The target is a phage gp6-like head-tail connector protein from Bacillales, and the sequence shown may be one domain of it; the binder is an 89-residue minibinder.

Target sequence: MNSDIITDELLEEFKDRMKISHSAEDESLKKLLFESYEELQDMCGEFSLETSVTGKGLVMERSRYVYNDATEFFEANFKTALMRLGFKNYLATRGISDGGEEV

Starting binder sequence: SEVKRKIKQLQKILLKVKSKDKKIKKQGVKEFVVTLKQLAEVAGKNMSDADKATLLEVFTETAKELKDKADKAAVLNAIIEYLVLNVAQ

Predicted starting complex, target first:
Amino acid sequence: MNSDIITDELLEEFKDRMKISHSAEDESLKKLLFESYEELQDMCGEFSLETSVTGKGLVMERSRYVYNDATEFFEANFKTALMRLGFKNYLATRGISDGGEEV
Amino acid sequence: SEVKRKIKQLQKILLKVKSKDKKIKKQGVKEFVVTLKQLAEVAGKNMSDADKATLLEVFTETAKELKDKADKAAVLNAIIEYLVLNVAQ
């Protein structure tokens, strides 16, 4: 289900960022990453975790905020990044890209 | 109104951005950044839906016309700053 979208590679990247070296929370961390992905797509428009470097990064940052019980601070701290992702995703729906490389 | 005048100014600047003359195009980029900052100061959160739609189309067309990475970055950064100040509030 939603764990198929969250790859083991993404989970391990997130665990490295969080300095988690065990597997006891792997299922709940995948669920958290998926919930972050769904929320960001709701806020910013649809994107692919495979091709959106910015989108993937924000998924991991939201997940870090939620994991540390700091969810209420995420949107304010990342306001500019969220707007940038939203505008890029909007342009993609219009068929506008900058030749494939995200910044 | 001042909002409508700034939007019309941005539409004229888009013509410069569309120019095949690289000097005119770069001047258009500089003017876009300055004029959009000025619009942000006067627009507030009460811009009409019609004016918002026109402005969004100007943003889209301006971003579409730029191939130089520095020029595109300058325009995109200005657009994002505007949107943060006038949409995220």

Every structure and every binding outcome below is a computational prediction; none was measured in an experiment.

## Round 1: Leu56Phe

Problem. The starting design is the first baseline. Its Leu56 sits on helix 3. Is Leu56Phe deleterious to predicted binding of the target?

Solution. Yes, it is predicted to be deleterious, and the baseline stays as it was. In the baseline, binder Leu56 makes nonpolar contact with target Tyr90. The variant's interface is not modelled confidently, so the fate of that contact is unknown. One inference is that the bulkier, flat Phe suits the space beside Tyr90 less well than Leu.

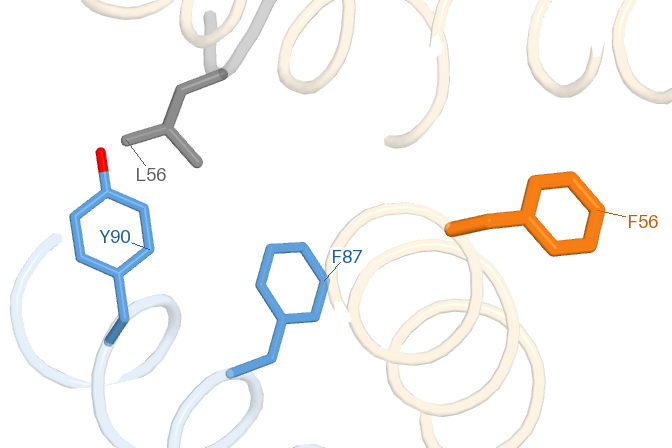
Close-up of Leu56Phe laid onto the earlier design's pose, with the old side chain gray, the new one orange and target residues Phe87 and Tyr90 blue. Here and below, any dashes link polar atoms that lie close in one sampled model; the text counts only contacts that most of the models share.

## Round 2: Phe59Trp and Leu76Met

Problem. Two changes arrive together: Phe59Trp on binder helix 3 and Leu76Met on helix 4. How does the pair look for binding?

Solution. Poor; predicted binding deteriorates greatly, and the baseline is kept. Binder Phe59 and Leu76 both rest against target Phe87, so the pair alters two neighbors of one aromatic ring. The new contacts cannot be read with confidence. A larger ring at 59 may fit badly, but nothing here separates its effect from that of Met76.

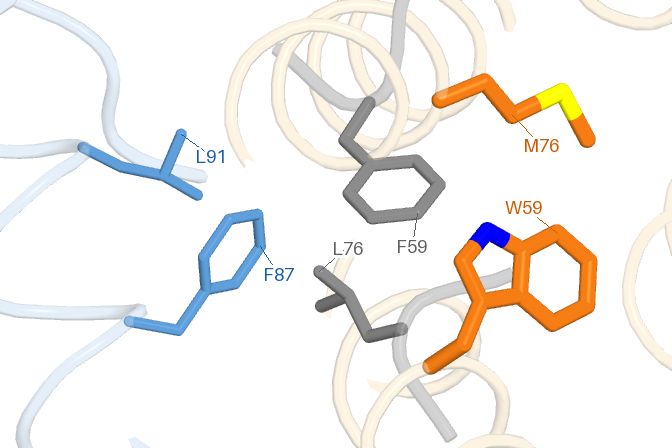
Close-up of Leu76Met and Phe59Trp laid onto the earlier design's pose, with target residues Phe87 and Leu91.

## Round 3: Lys72Thr and Val84Ile

Problem. Both changes are on binder helix 4: Lys72Thr and Val84Ile. Would the binder be expected to bind better or worse after them?

Solution. Worse, according to the prediction, so neither change is carried forward. Binder Lys72 has only marginal contact with target Ser97 and Asp98, while Val84 lies against target Lys79, Thr80 and Met83. The variant's own contacts are uncertain. Thr72 gives up a positive charge near Asp98, which may cost something, but Ile84 could equally be responsible.

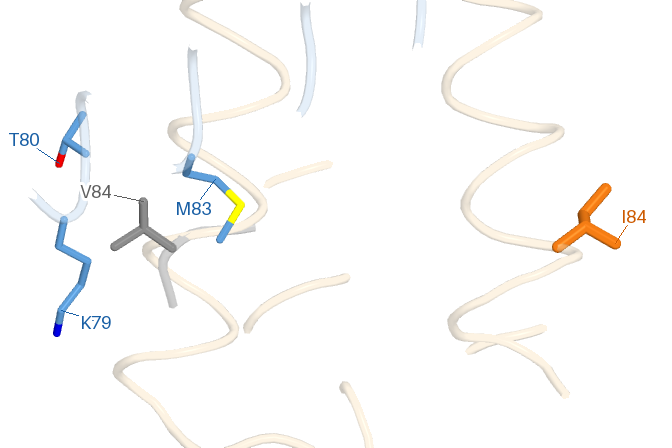
Close-up of Val84Ile laid onto the earlier design's pose, with target residues Lys79, Thr80 and Met83.

## Round 4: Glu57Ser

Problem. Glu57 is on binder helix 3. I'd be very thankful if you could tell me whether the Glu57Ser variant is predicted to lose or gain affinity relative to the baseline.

Solution. Neither gain nor loss is predicted, and the baseline is unchanged. Binder Glu57 forms a salt bridge with target Arg94; the short, uncharged Ser57 has no lasting contact with the target. Since losing the bridge makes no clear difference, it probably contributes little overall, perhaps because both charged groups must give up water to meet.

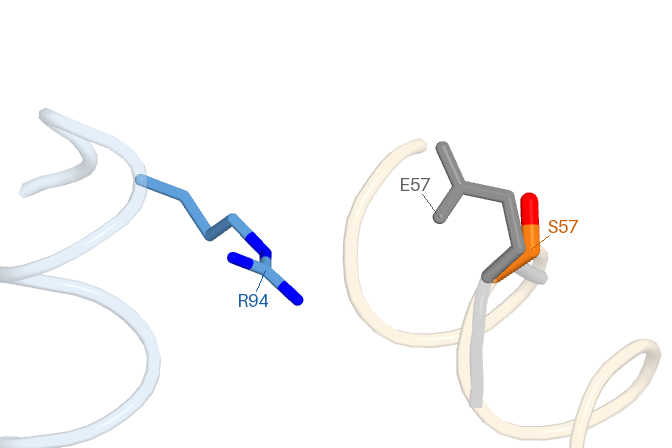
Close-up of Glu57Ser, with target residue Arg94.

## Round 5: Ala63Tyr and Lys72Arg

Problem. Ala63Tyr is on binder helix 3 and Lys72Arg on helix 4. True or false: with both, the binder is no longer predicted to bind the target as well as the baseline.

Solution. False; it is predicted to bind better, and the design with both changes becomes the baseline. Binder Ala63 only grazes target Leu91, whereas Tyr63 lies against both Leu91 and Ile96. Arg72 now hydrogen-bonds to the backbone of target Ser97. Binder Thr60 loses its contact with Leu91. The added aromatic surface at 63 plausibly helps, but the two changes are not separated.

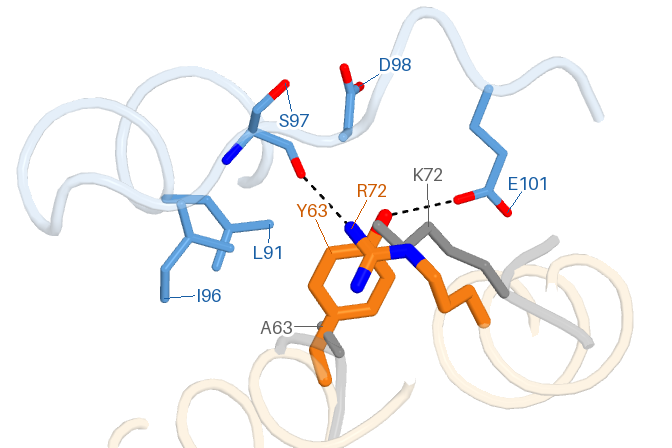
Close-up of Ala63Tyr and Lys72Arg, with target residues Leu91, Ile96, Ser97, Asp98 and Glu101.

## Round 6: Thr60Ile and Leu83Met

Problem. Thr60Ile is on binder helix 3 and Leu83Met on helix 4. Is this pair deleterious to predicted binding?

Solution. No, it is predicted to be neutral, and the baseline stays. Binder Thr60 has slight contact with target Tyr90, Leu91, Arg94 and Ile96; Ile60 settles against Tyr90 alone. Met83 keeps Leu83's contacts with target Met83 and Phe87, while binder Val87 loses its contact with target Met83. Swapping one flexible nonpolar side chain for another at 83 may change little, though offsetting effects are possible.

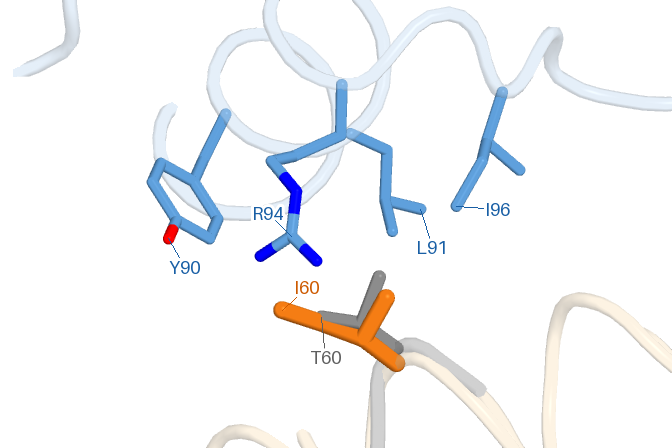
Close-up of Thr60Ile, with target residues Tyr90, Leu91, Arg94 and Ile96.

## Round 7: Tyr63Arg and Ile79Pro

Problem. Tyr63Arg replaces the new Tyr on binder helix 3, and Ile79Pro falls within helix 4. How does this pair look for binding?

Solution. Poor; a large loss of binding is predicted, and the baseline is retained. Binder Tyr63 touches target Leu91 and Ile96, and binder Ile79 touches target Phe87. Neither replacement has a trustworthy modelled position. Pro is a well-known helix disruptor, so Ile79Pro may well damage helix 4 itself, but the share due to Arg63 is unknown.

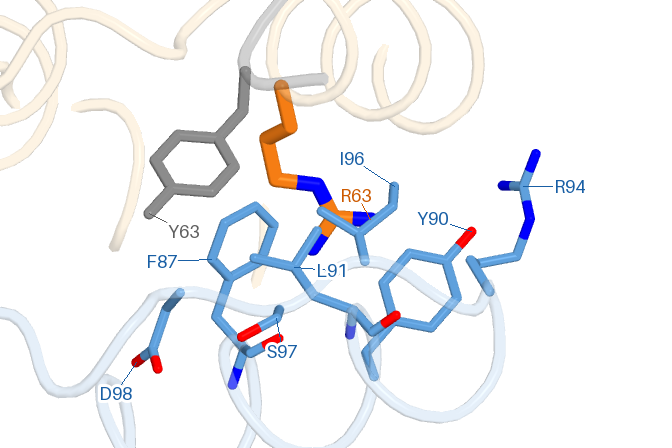
Close-up of Tyr63Arg laid onto the earlier design's pose, with target residues Phe87, Tyr90, Leu91, Arg94, Ile96, Ser97 and Asp98.

## Round 8: Ala73Met and Leu76Asp

Problem. Ala73Met and Leu76Asp are both on binder helix 4. Would the binder be expected to bind better or worse with them?

Solution. Worse, by prediction, and the baseline does not move. Residue 73 has no lasting target contact as either Ala or Met. Binder Leu76 rests against target Phe87; Asp76 instead forms a salt bridge with target Arg84. Binder Ala88 also gains contact with target Met83. The new bridge evidently does not rescue the pair, perhaps because a charged group is a poor substitute for a nonpolar one beside Phe87.

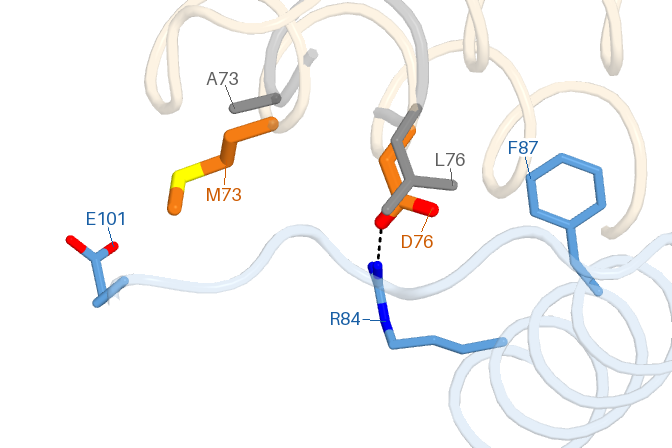
Close-up of Leu76Asp and Ala73Met, with target residues Arg84, Phe87 and Glu101.

## Round 9: Lys64Leu

Problem. Lys64 is near the end of binder helix 3. Is the Lys64Leu variant predicted to lose or gain affinity relative to the baseline?

Solution. It is predicted to lose a great deal of affinity, so Lys64 stays. In the baseline, this Lys lies along target Ile96, a contact that Leu might be expected to keep. The modelled position of Leu64 is not reliable, and the known contacts do not explain so large a drop.

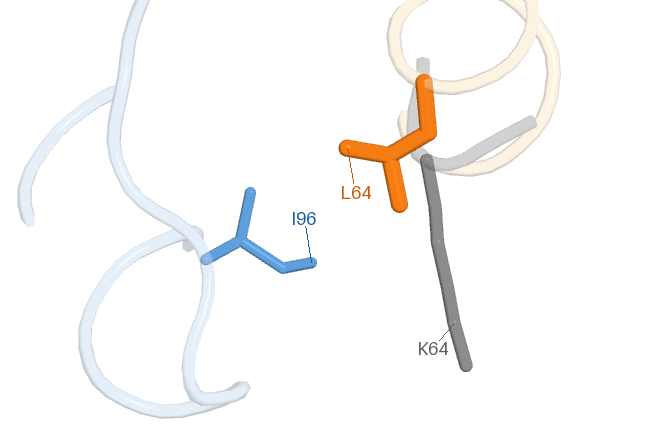
Close-up of Lys64Leu, with target residue Ile96.

## Round 10: Val84Glu

Problem. Val84 is on binder helix 4. True or false: with Val84Glu, the binder is no longer predicted to bind the target as well as the baseline.

Solution. True, it is predicted to bind less well, and Val84 is kept. Glu84 still touches target Lys79, Thr80 and Met83, as Val84 does. It also gains a hydrogen bond to Thr80, and its backbone gains one to Lys79, while binder Ala88 loses contact with Lys79. More contacts do not mean better binding here: a likely cost is placing a charged group against nonpolar Met83.

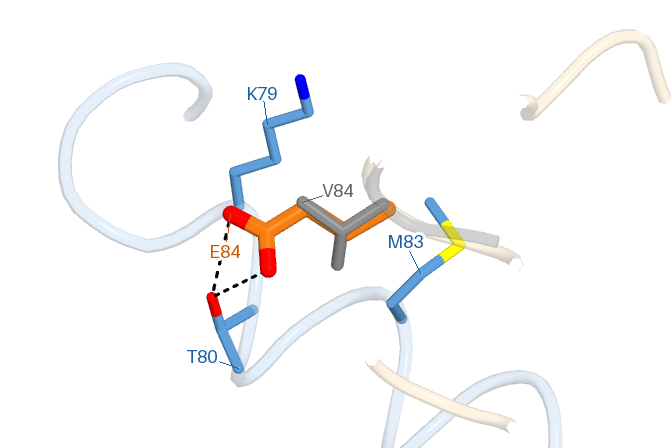
Close-up of Val84Glu, with target residues Lys79, Thr80 and Met83.

## Round 11: Glu57Asp and Phe59Tyr

Problem. Both changes are on binder helix 3: Glu57Asp and Phe59Tyr. Are they deleterious to predicted binding?

Solution. Yes, strongly so by prediction; the baseline stands. Binder Glu57 pairs with target Arg94, and binder Phe59 lies against target Phe87. Neither new side chain is placed confidently. Round 4 removed the Glu57 bridge without clear harm, so suspicion falls on Tyr59, whose added hydroxyl may be unwelcome beside Phe87. That remains a guess, because Tyr59 is not tested alone.

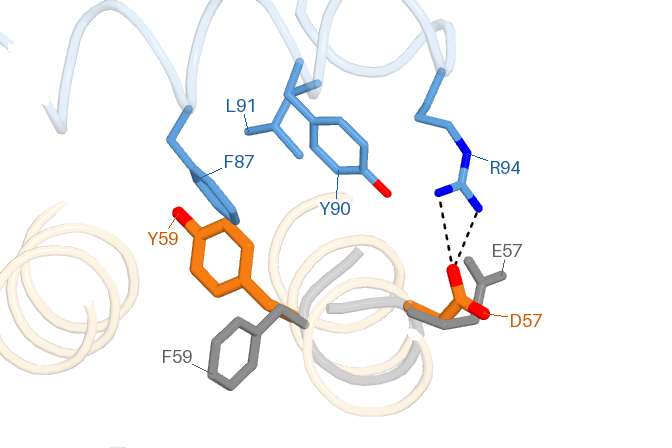
Close-up of Phe59Tyr and Glu57Asp, with target residues Phe87, Tyr90, Leu91 and Arg94.

## Round 12: Tyr63Phe

Problem. Tyr63Phe removes one hydroxyl from binder helix 3. How does it look for binding?

Solution. Unremarkable, with predicted binding essentially unchanged and the baseline kept. Phe63 touches target Leu91 and Ile96 just as Tyr63 does. In this baseline the Tyr hydroxyl has no listed hydrogen bond to the target, so the aromatic ring probably does most of the work.

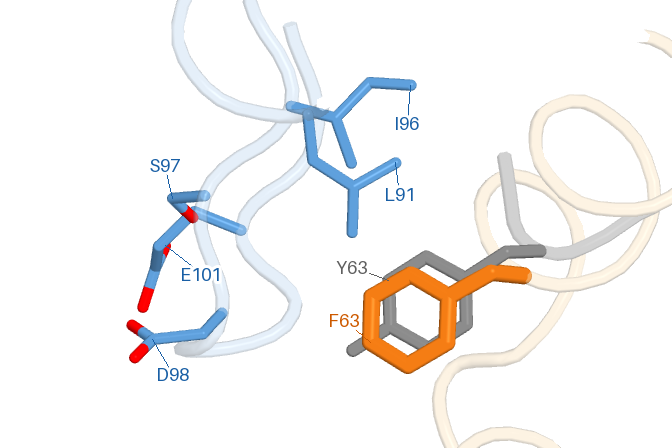
Close-up of Tyr63Phe, with target residues Leu91, Ile96, Ser97, Asp98 and Glu101.

## Round 13: Leu56Trp

Problem. Binder Leu56 is changed again, this time by Leu56Trp. Would predicted binding be better or worse?

Solution. Worse, apparently, so Leu56 remains in the baseline. Trp56 keeps the contact with target Tyr90 and adds one with target Phe87, yet the prediction still falls. As with Phe in Round 1, a large aromatic side chain may simply be too bulky here.

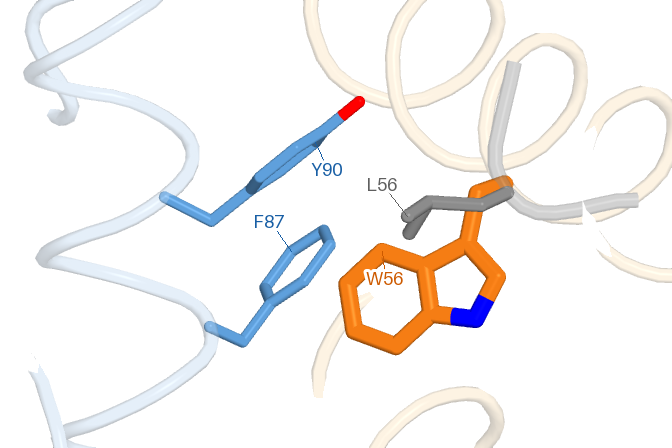
Close-up of Leu56Trp, with target residues Phe87 and Tyr90.

## Round 14: Glu57Gln and Ala73Ser

Problem. Glu57Gln is on binder helix 3 and Ala73Ser on helix 4. Is this variant predicted to lose or gain affinity relative to the baseline?

Solution. Neither; predicted affinity is about the same, and the baseline is unchanged. Gln57 lacks the charge needed for the salt bridge with target Arg94 and makes no lasting contact. Residue 73 has none before or after. Binder Thr60 gains contact with target Leu91. The result agrees with Round 4: the bridge appears dispensable.

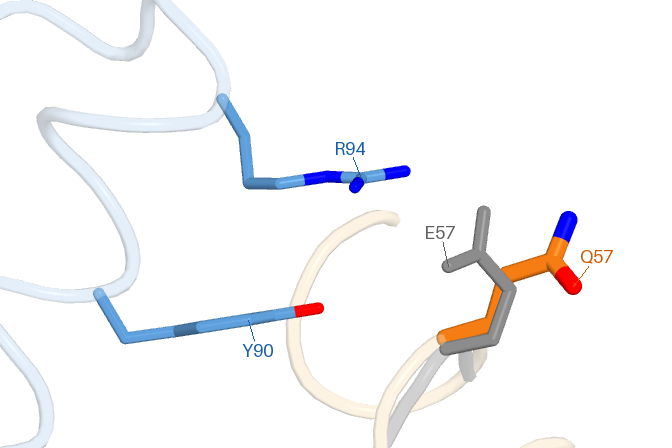
Close-up of Glu57Gln, with target residues Tyr90 and Arg94.

## Round 15: Ile80Val and Leu83Phe

Problem. Both changes are on binder helix 4: Ile80Val and Leu83Phe. True or false: the binder is no longer predicted to bind as well as the baseline.

Solution. False; it is predicted to bind better, and both changes enter the baseline. Binder Ile80 touches target Met83, Arg84 and Phe87; the smaller Val80 touches Thr80 and Arg84. Phe83 keeps Leu83's contacts with target Met83 and Phe87. Elsewhere, binder Tyr63 hydrogen-bonds to the backbone of target Asp98, and the backbone of binder Val84 bonds to target Lys79. Phe83 may offer more aromatic surface to Phe87, but credit cannot be divided.

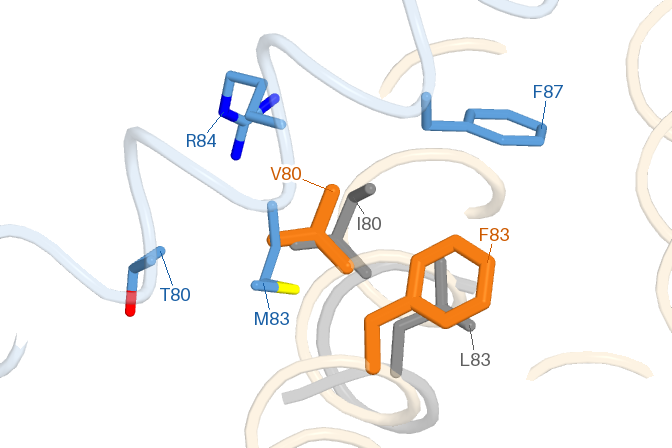
Close-up of Ile80Val and Leu83Phe, with target residues Thr80, Met83, Arg84 and Phe87.

## Round 16: Leu76Tyr

Problem. Leu76Tyr changes binder helix 4. Is it deleterious to predicted binding?

Solution. No; it is predicted to be advantageous, and Tyr76 joins the baseline. Leu76 touches only target Phe87. Tyr76 touches Arg84, Phe87, Leu91, Gly99 and Gly100, and hydrogen-bonds to the backbone of Arg84 and Lys88. Binder Tyr63 exchanges its bond to the Asp98 backbone for bonds to the Gly100 backbone and Glu102, and meets Gly99. Binder Leu56 loses Phe87, and Arg72 loses its bond to the Ser97 backbone. Tyr likely succeeds by pairing a nonpolar ring with a polar hydroxyl.

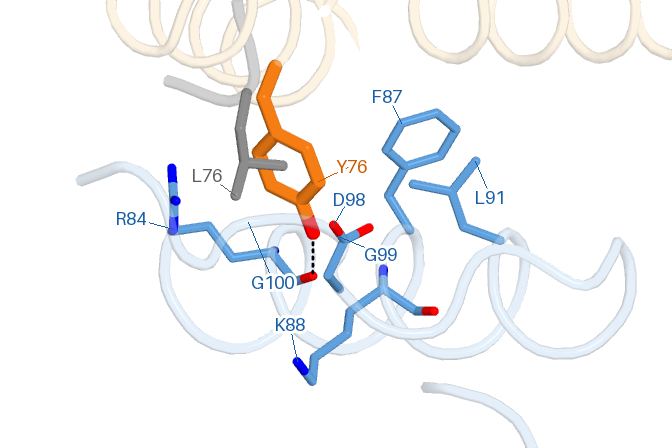
Close-up of Leu76Tyr, with target residues Arg84, Phe87, Lys88, Leu91, Asp98, Gly99 and Gly100.

## Round 17: Leu56Val

Problem. Leu56Val shortens a side chain on binder helix 3. How does it look for binding?

Solution. Poor; a large deterioration is predicted, and Leu56 stays. Val56 still touches target Tyr90, but binder Tyr63 loses its hydrogen bonds to the Gly100 backbone and Glu102, and binder Arg72 loses a salt bridge with Glu102. The smaller Val may fill the space less well, though why distant contacts vanish is unclear.

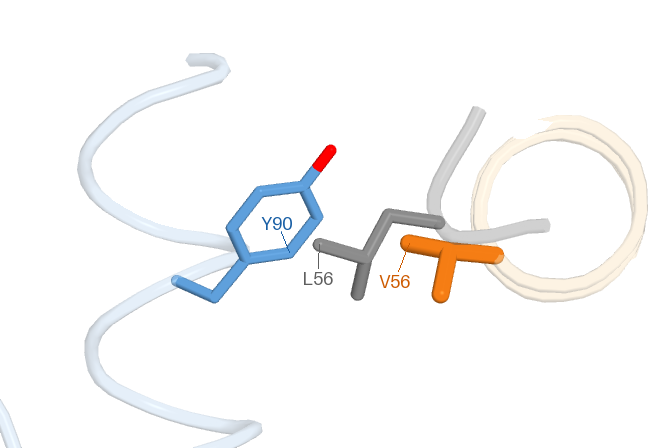
Close-up of Leu56Val, with target residue Tyr90.

## Round 18: Lys45Arg

Problem. Lys45 lies in a binder loop. Would the binder be expected to bind better or worse after Lys45Arg?

Solution. Neither; predicted binding should be similar, and the baseline is kept. Neither side chain has a lasting target contact, and both are positively charged, so little change is unsurprising.

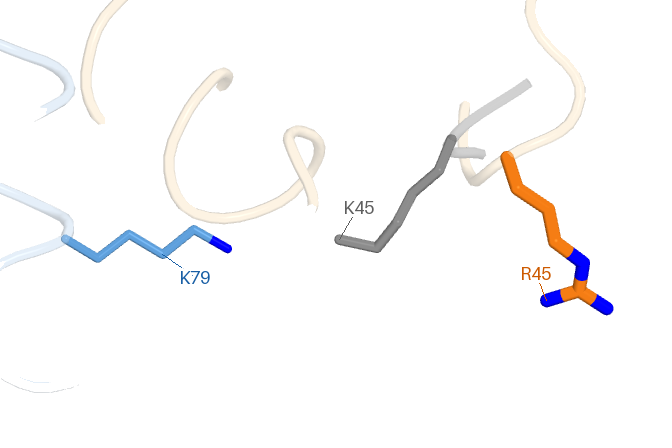
Close-up of Lys45Arg, with target residue Lys79.

## Round 19: Leu56Phe

Problem. The change from Round 1 returns, now on a baseline carrying Tyr63, Arg72, Tyr76, Val80 and Phe83. Does Leu56Phe lose or gain predicted affinity?

Solution. It is predicted to lose affinity, and the baseline stands. Phe56 keeps contact with target Tyr90, but binder Tyr63 loses its hydrogen bond to target Glu102, and binder Arg72 loses its contact and salt bridge with the same residue. Phe's bulk again seems a poor match for this position.

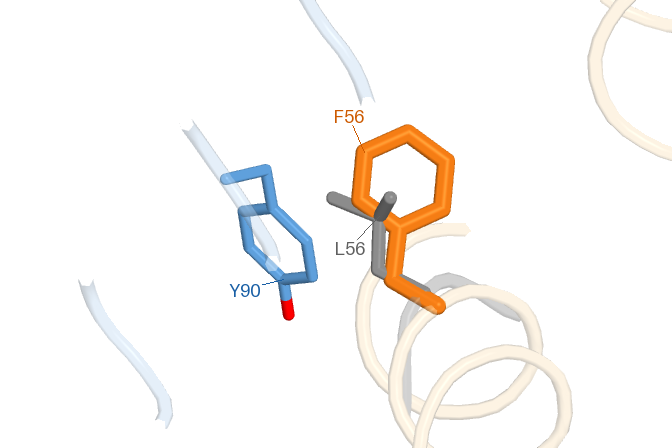
Close-up of Leu56Phe, with target residue Tyr90.

## The final design and its lessons

The best design overall is the baseline left by Round 16, with Ala63Tyr, Lys72Arg, Leu76Tyr, Ile80Val and Leu83Phe. It is predicted to bind far better than the start.

Final binder sequence: SEVKRKIKQLQKILLKVKSKDKKIKKQGVKEFVVTLKQLAEVAGKNMSDADKATLLEVFTETYKELKDKADRAAVYNAIVEYFVLNVAQ

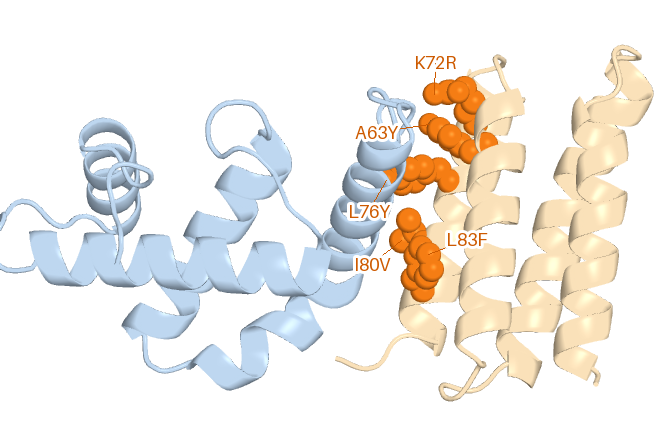
The whole final complex, with the target pale blue, the binder pale orange and the side chains that differ from the start shown as orange spheres.

What does this target want from a binder? The predictions favor two neighboring helices that cover the nonpolar patch around target Met83, Phe87, Tyr90 and Leu91 and reach the loop from Ile96 to Glu102.

On helix 3, position 56 favors Leu: Phe, Trp and Val all do worse. Position 63 favors an aromatic side chain; Phe matches Tyr in the one comparison, made before Tyr63 gained its hydrogen bonds to the loop. Lys64 is best left alone, since Leu is much worse for reasons the contacts do not reveal. Phe59 is also best kept, although its replacements were tried only alongside other changes. Glu57 can lose its charge without a clear penalty.

On helix 4, position 76 gives the clearest lesson: Tyr improves on Leu by itself, combining ring contacts with hydrogen bonds. Met and Asp there appeared only in losing pairs. Position 84 favors Val over Glu, while Ile remains unresolved. Arg72, Val80 and Phe83 belong to improved pairs, so their separate worth is unknown; in the final model, Arg72 forms salt bridges with target Asp98 and Glu102.

The predictions advise against placing a charge beside target Met83, resizing Leu56, or putting Pro within helix 4, though Pro was tested only in a pair. They also warn against counting contacts: Glu84 and Trp56 both gained some and still fared worse.